# A minibinder at the strand edges of a LamG-like domain

The surface covered by this binder consisted of two exposed strand segments and their neighboring loops, on a Streptomyces protein containing a LamG-like jellyroll fold. Structures and outcomes alike were computed, and none rests on a binding measurement.

Target sequence: MATEGAVIDTARGSFTVGAWVRLGVIPPHFVTAVSQDGEETSGFYLQYSSDEGRWAFARPDLRVTSMSVPVAGAWTHLTGVCDSVAGELRLFVNGVQEGAIRDRILIWSEGPFVIGRGRYGRRPVDHFPGSIKDVTVFDRALTEGEIVGLLQP

Starting binder: MVRSKKERAKKGSKKRFKIPAPKNARPPIKVKFDGNGVLELTVDGDNIIVEFEVDADSDADEVEIEVSYPYDN

This is the structural model for those sequences.
Amino acid sequence: MATEGAVIDTARGSFTVGAWVRLGVIPPHFVTAVSQDGEETSGFYLQYSSDEGRWAFARPDLRVTSMSVPVAGAWTHLTGVCDSVAGELRLFVNGVQEGAIRDRILIWSEGPFVIGRGRYGRRPVDHFPGSIKDVTVFDRALTEGEIVGLLQP
Amino acid sequence: MVRSKKERAKKGSKKRFKIPAPKNARPPIKVKFDGNGVLELTVDGDNIIVEFEVDADSDADEVEIEVSYPYDN
């Protein structure tokens, strides 16, 4: 465990977050399904990015985005993996890896693990207007096989 | 072994509860929350503190929250 209060170590540890998400309409702004609060920003964001029009797994200034285009009204499973050994952020959509990027930003987040919003500029942001269910959080980088297992009820 | 706790809240309301989390309790932490709102988890000593608020305009009139995690005997 990273620090008292935090569920996961977002700066130096590997972690995995997964969730089923559904947006009734695709919003014209960022919305965040899962994050963990730091002082000024979240340590990570599992989100929809309006900049690319894609699902994303992100640090404040770095994101890996999906190849899949979000479909309004559809349930989609998102998994973000931070692999601190490999130095990567990876994004899986419905159990399939759709992106990977070098993780260049190590961000502490010592506040709450949050479902339904993020934090940026010392404020809550990105409130998720859709549905979120079956959120999971792991203090390790899951394998693809394990991630496919998350899709099972 | 899996430890879990369920709580329910009507749309437009807040709830706070805690679940014992022994020193070696760890992820995967699972949260079942099928609705619109914000849920926060914090580790506080030997407990996981859960606070959640269900949006007043949630599709469901009442939302059930379940938080669970594995532990060793």
């Amino acid at each position: 465990m990273a620090t008292e209060g935090a569920v996961i170590d977002t700066a130096r540890g590997s972690f995995t977050v997964g969730a089923w998400v559904r947006l009734g309409v695709i919003p014209p702004h960022f919305v965040t399904a899962v994050s963990q609060d730091g002082e000024e920003t979240s340590g990570f964001y599992l989100q929809y990015s309006s900049d690319e029009g894609r699902w994303a797994f992100a640090r404040p200034d770095l994101r890996v985005t999906s190849m899949s285009v979000p479909v309004a009204g559809a349930w989609t499973h998102l998994t973000g993996v931070c692999d601190s050994v490999a130095g990567e952020l990876r994004l899986f959509v419905n159990g399939v890896q759709e992106g990977a990027i070098r993780d260049r930003i190590l961000i502490w987040s010592e506040g709450p693990f949050v479902i339904g919003r993020g934090r940026y500029g010392r404020r809550p942001v990105d409130h998720f207007p859709g549905s979120i269910k079956d959120v999971t959080v792991f203090d390790r980088a899951l394998t693809e096989g394990e991630i496919v297992g998350l899709l099972q009820p | 072994m899996v430890r879990s706790k369920k709580e329910r809240a009507k749309k437009g309301s807040k709830k706070r509860f805690k679940i014992p989390a022994p020193k070696n309790a760890r992820p995967p932490i699972k949260v079942k929350f099928d609705g619109n709102g914000v849920l926060e988890l914090t580790v506080d000593g030997d407990n996981i503190i859960v606070e959640f608020e269900v949006d007043a305009d949630s599709d469901a009139d009442e939302v059930e929250i379940e938080v669970s995690y594995p532990y060793d005997n």

Binder strand 3 (around residues 29–32) ran along target D134–V137, while strand 4 (around residues 37–44) paired with target F113–I115 and reached G5. Each variant was built on and compared with the best design so far, called the reference, which was initially the starting binder.

## 1. D34→E

Binder D34, in the loop between these strands, only grazed target S131, I132 and K133. The variant ranked level with the reference and was not kept. The longer glutamate packed against target W75 and K133, but that reach alone brought no evident benefit.

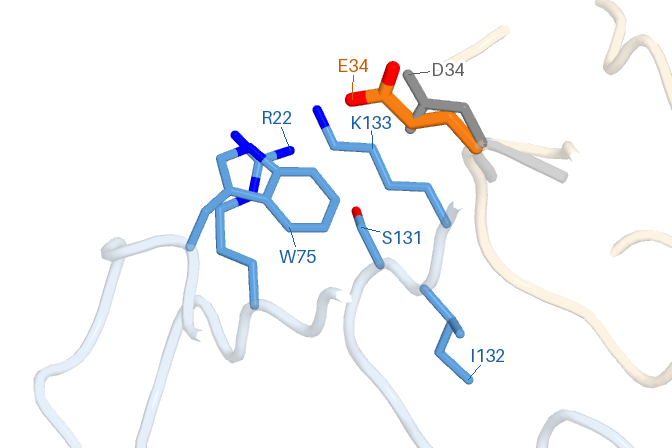
D34→E with target R22, W75, S131, I132 and K133; close-ups show the old side chain in gray, the new one in orange and target residues in blue. Throughout, dashed lines are the polar contacts of just the one model drawn; the text goes by what most predictions agree on, which may be fewer bonds.

## 2. R26→H + L41→Y

Loop residue R26 brushed target M1, while L41 on strand 4 packed against target F113 and shared a backbone hydrogen bond with it. This pair came out far behind in the prediction. Both new rings touched target V7, and Y41 kept the F113 contacts, but binder I29 lost its pairing and packing with target V137. The bulky tyrosine may have displaced strand 3, although the histidine could also have contributed.

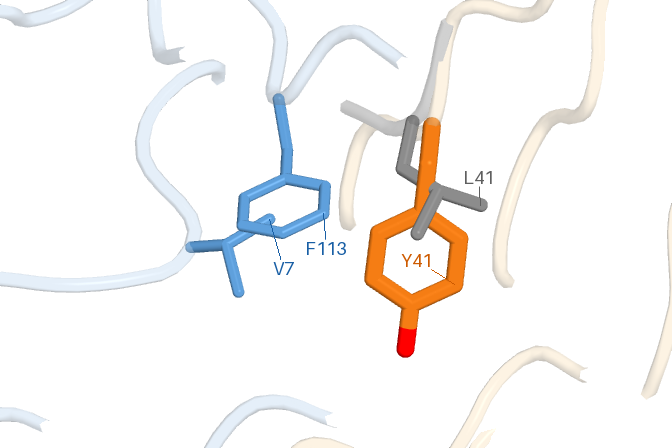
L41→Y with target V7 and F113.

## 3. P27→Q + F33→Y

Of these two loop residues, P27 rested on target F138 and D139, and F33 lay loosely by target I115, I132 and K133. The ranking hardly moved, and the reference stayed. Q27 only skimmed target V137, and Y33 remained loose. Binder R26 gained a backbone hydrogen bond to target D139 but approached the like-charged target R140, so gains and losses may have cancelled.

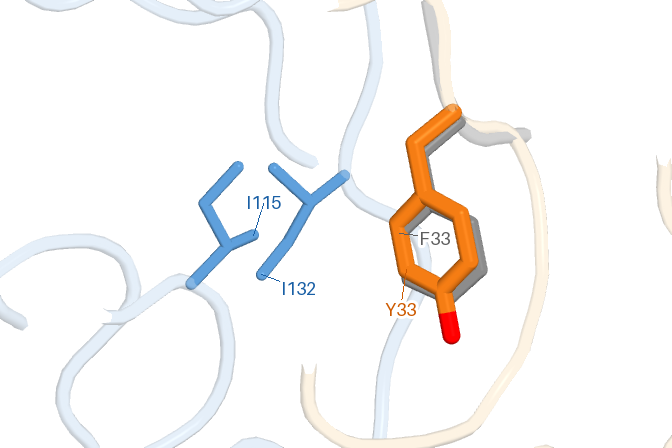
F33→Y with target I115 and I132.

## 4. E40→D + L41→K

On strand 4, E40 packed on target P112 and V114 and formed a salt bridge with target R117, while L41 lay against target F113. The variant ranked far worse, and no reliable binding arrangement was predicted. Aspartate might have fallen short of the arginine, and lysine put a charge beside an aromatic ring, but their effects could not be separated.

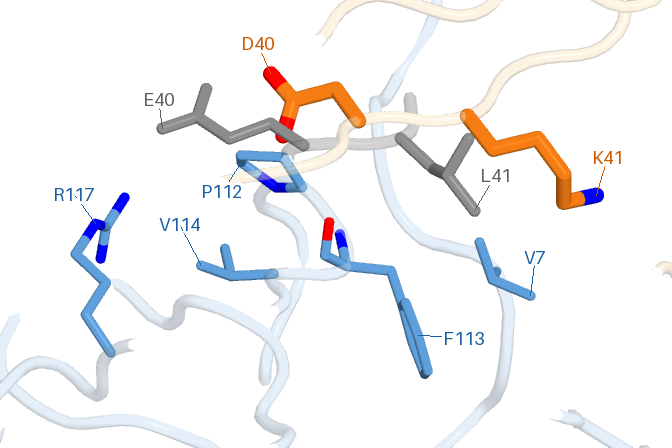
E40→D + L41→K with target V7, P112, F113, V114 and R117.

## 5. K32→R

K32 on strand 3 made only glancing contact with target D134. The prediction placed this variant about even with the reference, which was retained. Arginine preserved both the positive charge and the marginal contact.

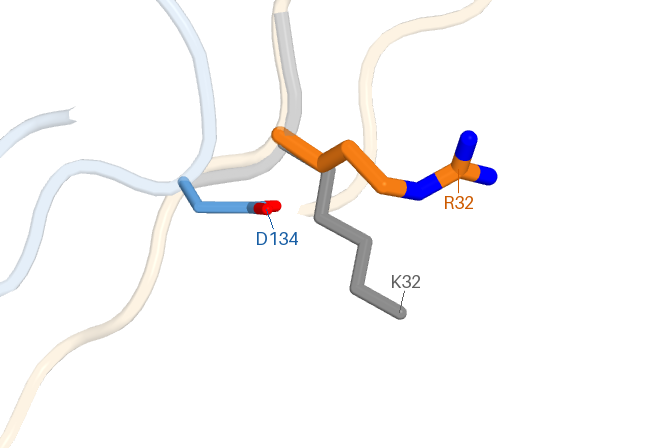
K32→R with target D134.

## 6. I29→N + E40→S

I29 on strand 3 held target V137 through packing and a backbone hydrogen bond; E40 supplied the salt bridge to target R117. The variant came out behind. Both replacements merely grazed the target, and binder P28 lost its packing on target F138. Either the missing hydrophobic side chain or the missing charge could have been responsible.

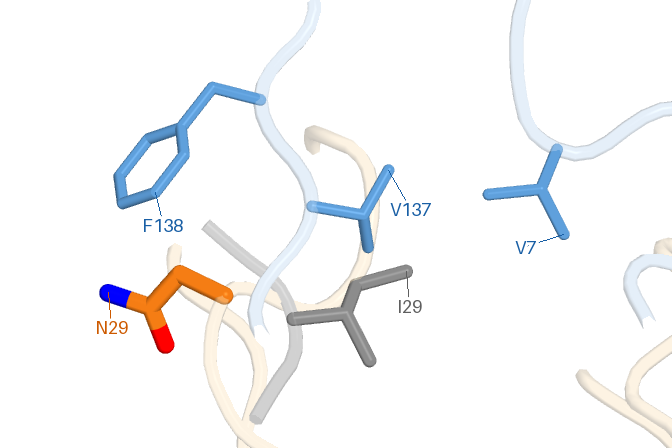
I29→N with target V7, V137 and F138.

## 7. I29→N + K32→A

The I29 that paired with target V137 was again replaced, this time along with K32, lightly in touch with target D134. This combination ranked worse. N29 lost hold of V137, A32 made little contact, and binder P27 and P28 lost packing on target D139 and F138, respectively. Two similar results suggested that polar asparagine was a poor partner for the valine, though it was never tested alone.

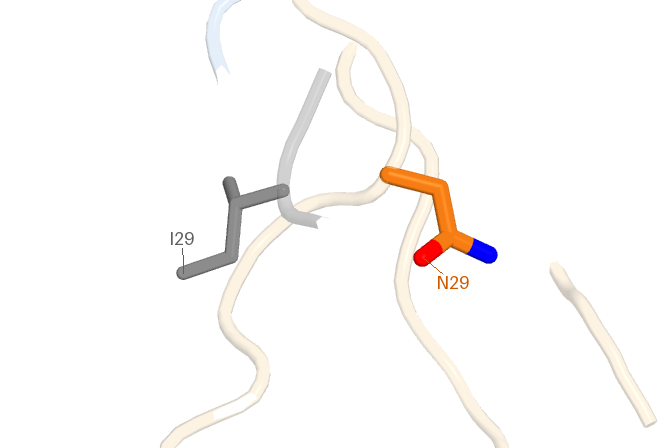
I29→N, with the old binder superimposed on the new pose.

## 8. G37→T + E40→I

G37, early in strand 4, sat lightly against target I115 and G116, and E40 bridged to target R117. The prediction put the variant far behind. T37 added no firm contact, while I40 kept the packing on target P112 and V114 but could not form the salt bridge. Losing the charge was a plausible cause, as was putting a branched residue where the backbone may have needed glycine.

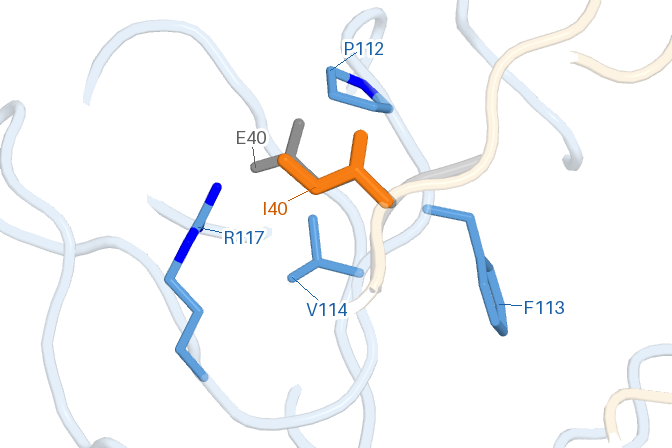
E40→I with target P112, F113, V114 and R117.

## 9. G35→E

G35, in the connecting loop, skimmed target G130, S131 and I132. On its own, this mutation ranked worse. Glutamate found no lasting contact with the target. Glycine permits backbone angles that other residues resist, and the turn may have depended on that freedom.

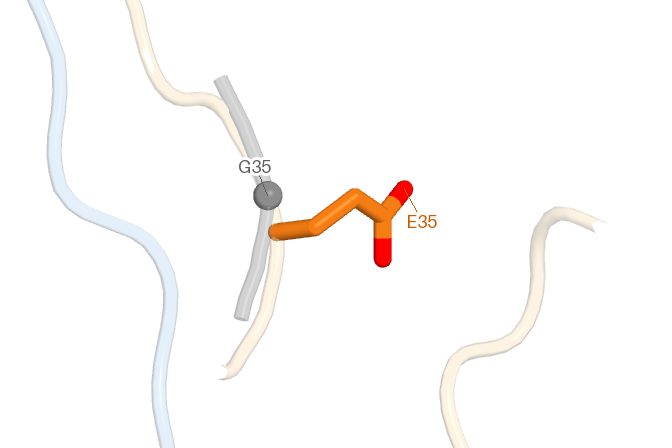
G35→E in the binder loop.

## 10. V38→T + A56→P

V38 on strand 4 packed against target R117, whereas loop residue A56 had no persistent target contact. The result was essentially a tie, leaving the reference in place. Threonine, similar in shape to valine, packed on target G116 and R117, suggesting that this spot tolerated a hydroxyl. P56 stayed off the interface.

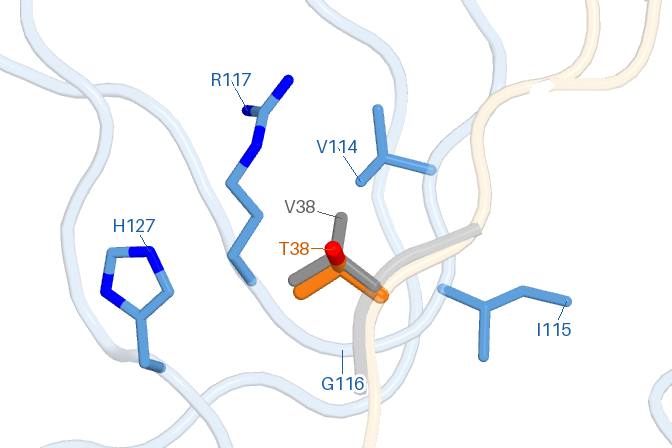
V38→T with target V114, I115, G116, R117 and H127.

## 11. L41→Q

Here the leucine that packed and paired with target F113 was changed alone. The variant came out behind in the prediction. Glutamine kept the backbone hydrogen bond but not the packing, and binder I29 stopped packing on target V137. A polar amide probably suited this hydrophobic patch poorly, with effects extending to strand 3.

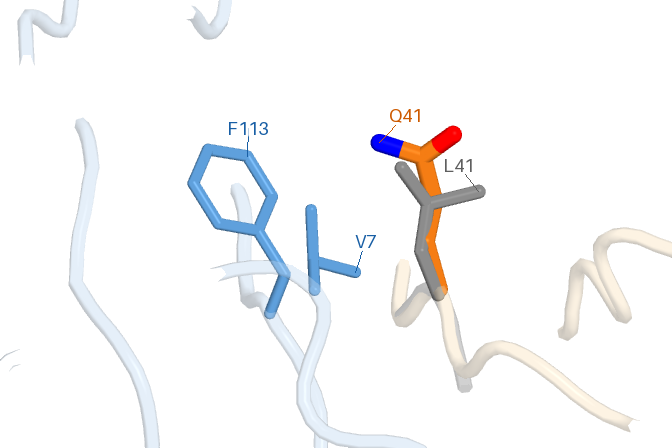
L41→Q with target V7 and F113.

## 12. G37→F + L41→F

Both sites lay on strand 4, G37 loosely beside target I115 and G116, and L41 against target F113. The pair ranked far worse and yielded no dependable model of the complex. Either ring might have crowded the interface. Taken with the tyrosine variant, this hinted that size mattered at position 41 as well as hydrophobicity.

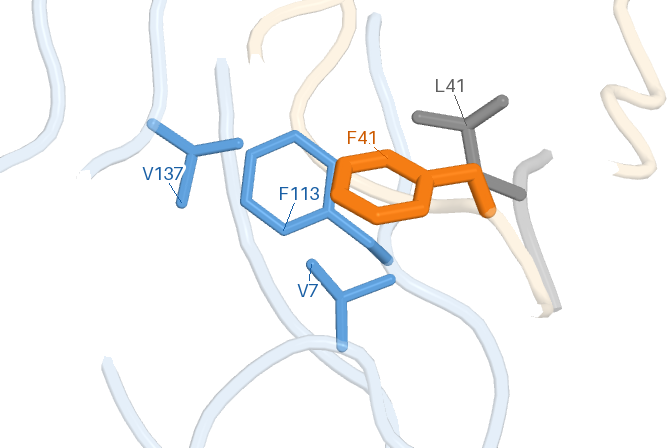
L41→F with target V7, F113 and V137, the variant superimposed on the earlier design's pose.

## 13. D34→E + L39→I

D34 made light contact around target K133, and L39 on strand 4 packed and paired with target I115. The variant came out ahead and became the reference. E34 again reached target W75 and K133, and I39 kept the I115 contacts. Binder F33 now packed on target I132 and formed a backbone hydrogen bond with target D134, while binder G35 formed one with I132. Binder L41 lost its packing on target F113.

Since D34→E alone had been neutral, isoleucine appeared to matter, either by itself or together with glutamate. Its branched, strand-favoring side chain may have helped seat the adjoining loop.

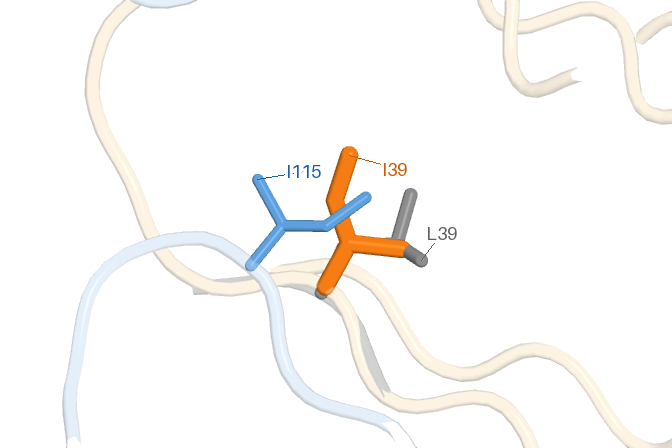
L39→I with target I115.

## 14. V43→F

V43, far along strand 4, packed on target G5 and V7 and shared a backbone hydrogen bond with G5. The variant ranked much the same and was set aside. Phenylalanine kept that bond and the V7 contact, but the G5 packing disappeared, as did binder F33's bond to target D134. This peripheral site apparently accepted a ring without rewarding it.

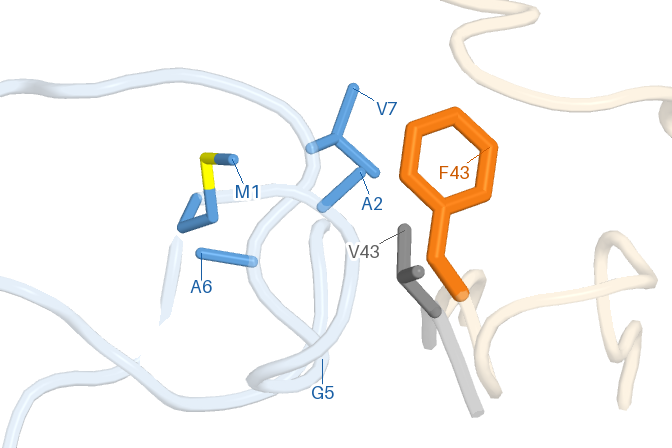
V43→F with target M1, A2, G5, A6 and V7.

## 15. P27→Y

P27, in the loop before strand 3, rested against target F138 and D139. This mutation ranked better and joined D34→E + L39→I in the reference. Tyrosine preserved both contacts, added packing on target I8 and hydrogen-bonded to the backbone of target V7. A long aromatic side chain with a polar tip seemed able to span two target segments, which neither proline nor the earlier glutamine had done.

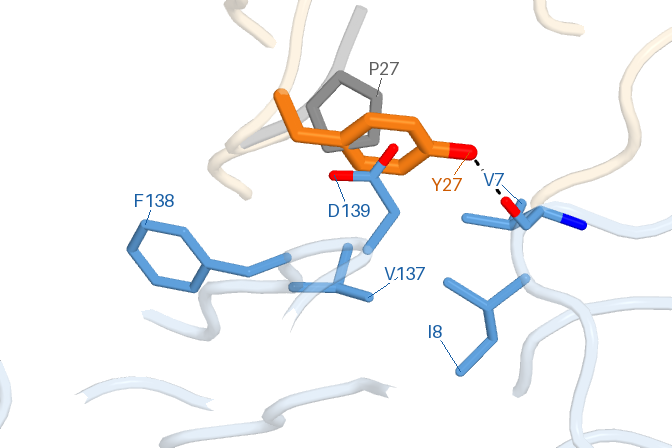
P27→Y with target V7, I8, V137, F138 and D139.

## 16. D44→L

D44 on strand 4 had been near the like-charged target E4 in the starting design, but had no stable target contact in the reference. The prediction showed no real difference, so the mutation was dropped. Leucine just brushed E4, and binder V43 gained packing on target A6. There was probably little repulsion left to relieve.

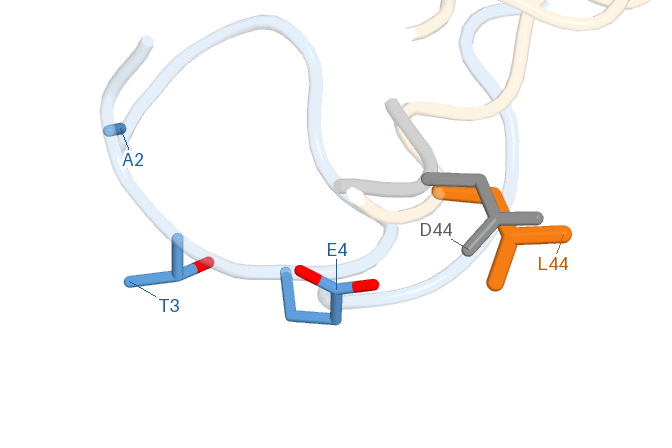
D44→L with target A2, T3 and E4.

## 17. V31→Q

V31 on strand 3 packed on target I115 and made a backbone hydrogen bond with target V135. The variant came out far behind, and the binder shifted on the target. Glutamine retained only faint contacts, while binder Y27 lost its bond to target V7 and its packing on target F138 and D139. The compact, nonpolar valine had probably kept the whole strand in position.

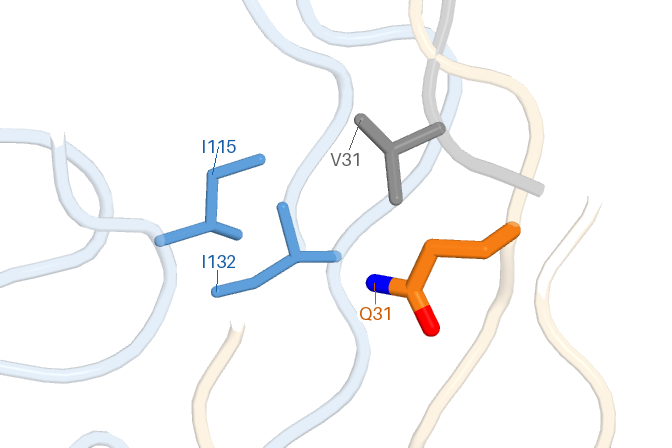
V31→Q with target I115 and I132, the old binder superimposed on the new pose.

## What the predictions favored

The best design was variant 15, carrying P27→Y + D34→E + L39→I. It ranked far better than the starting binder, and its interface was predicted with confidence.

Final binder: MVRSKKERAKKGSKKRFKIPAPKNARYPIKVKFEGNGVIELTVDGDNIIVEFEVDADSDADEVEIEVSYPYDN

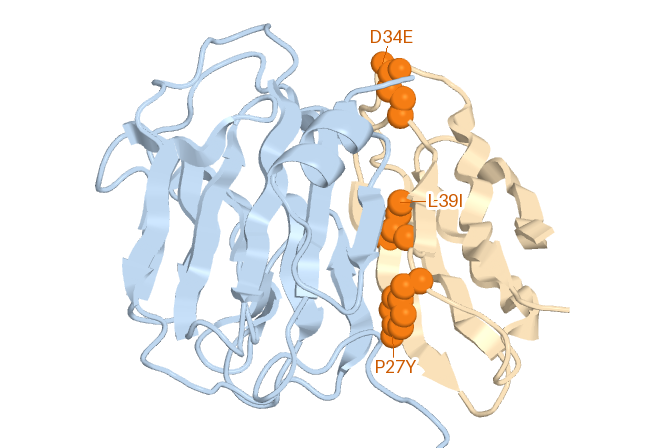
The final complex, with the target in pale blue, the binder in pale orange and side chains that differ from the start as orange spheres.

The predictions favored two binder strands paired with the target's backbone and supported by aliphatic side chains: I29 on target V137, V31 and I39 on target I115, and L41 beside target F113. At the rim, they favored tyrosine at binder position 27, linking target V7 and I8 with F138 and D139. The connecting loop did best with glycine at 35 and with E34 against target W75 and K133, although that glutamate was neutral alone. Binder positions 32, 38, 43 and 44 tolerated the replacements tried.

The clearest things to avoid were glutamine at binder position 31 or 41 and glutamate at 35. Evidence from paired mutations argued, less firmly, for keeping binder E40 and its salt bridge to target R117, for leaving G37 in place, and against asparagine at 29 or a charged or aromatic side chain at 41.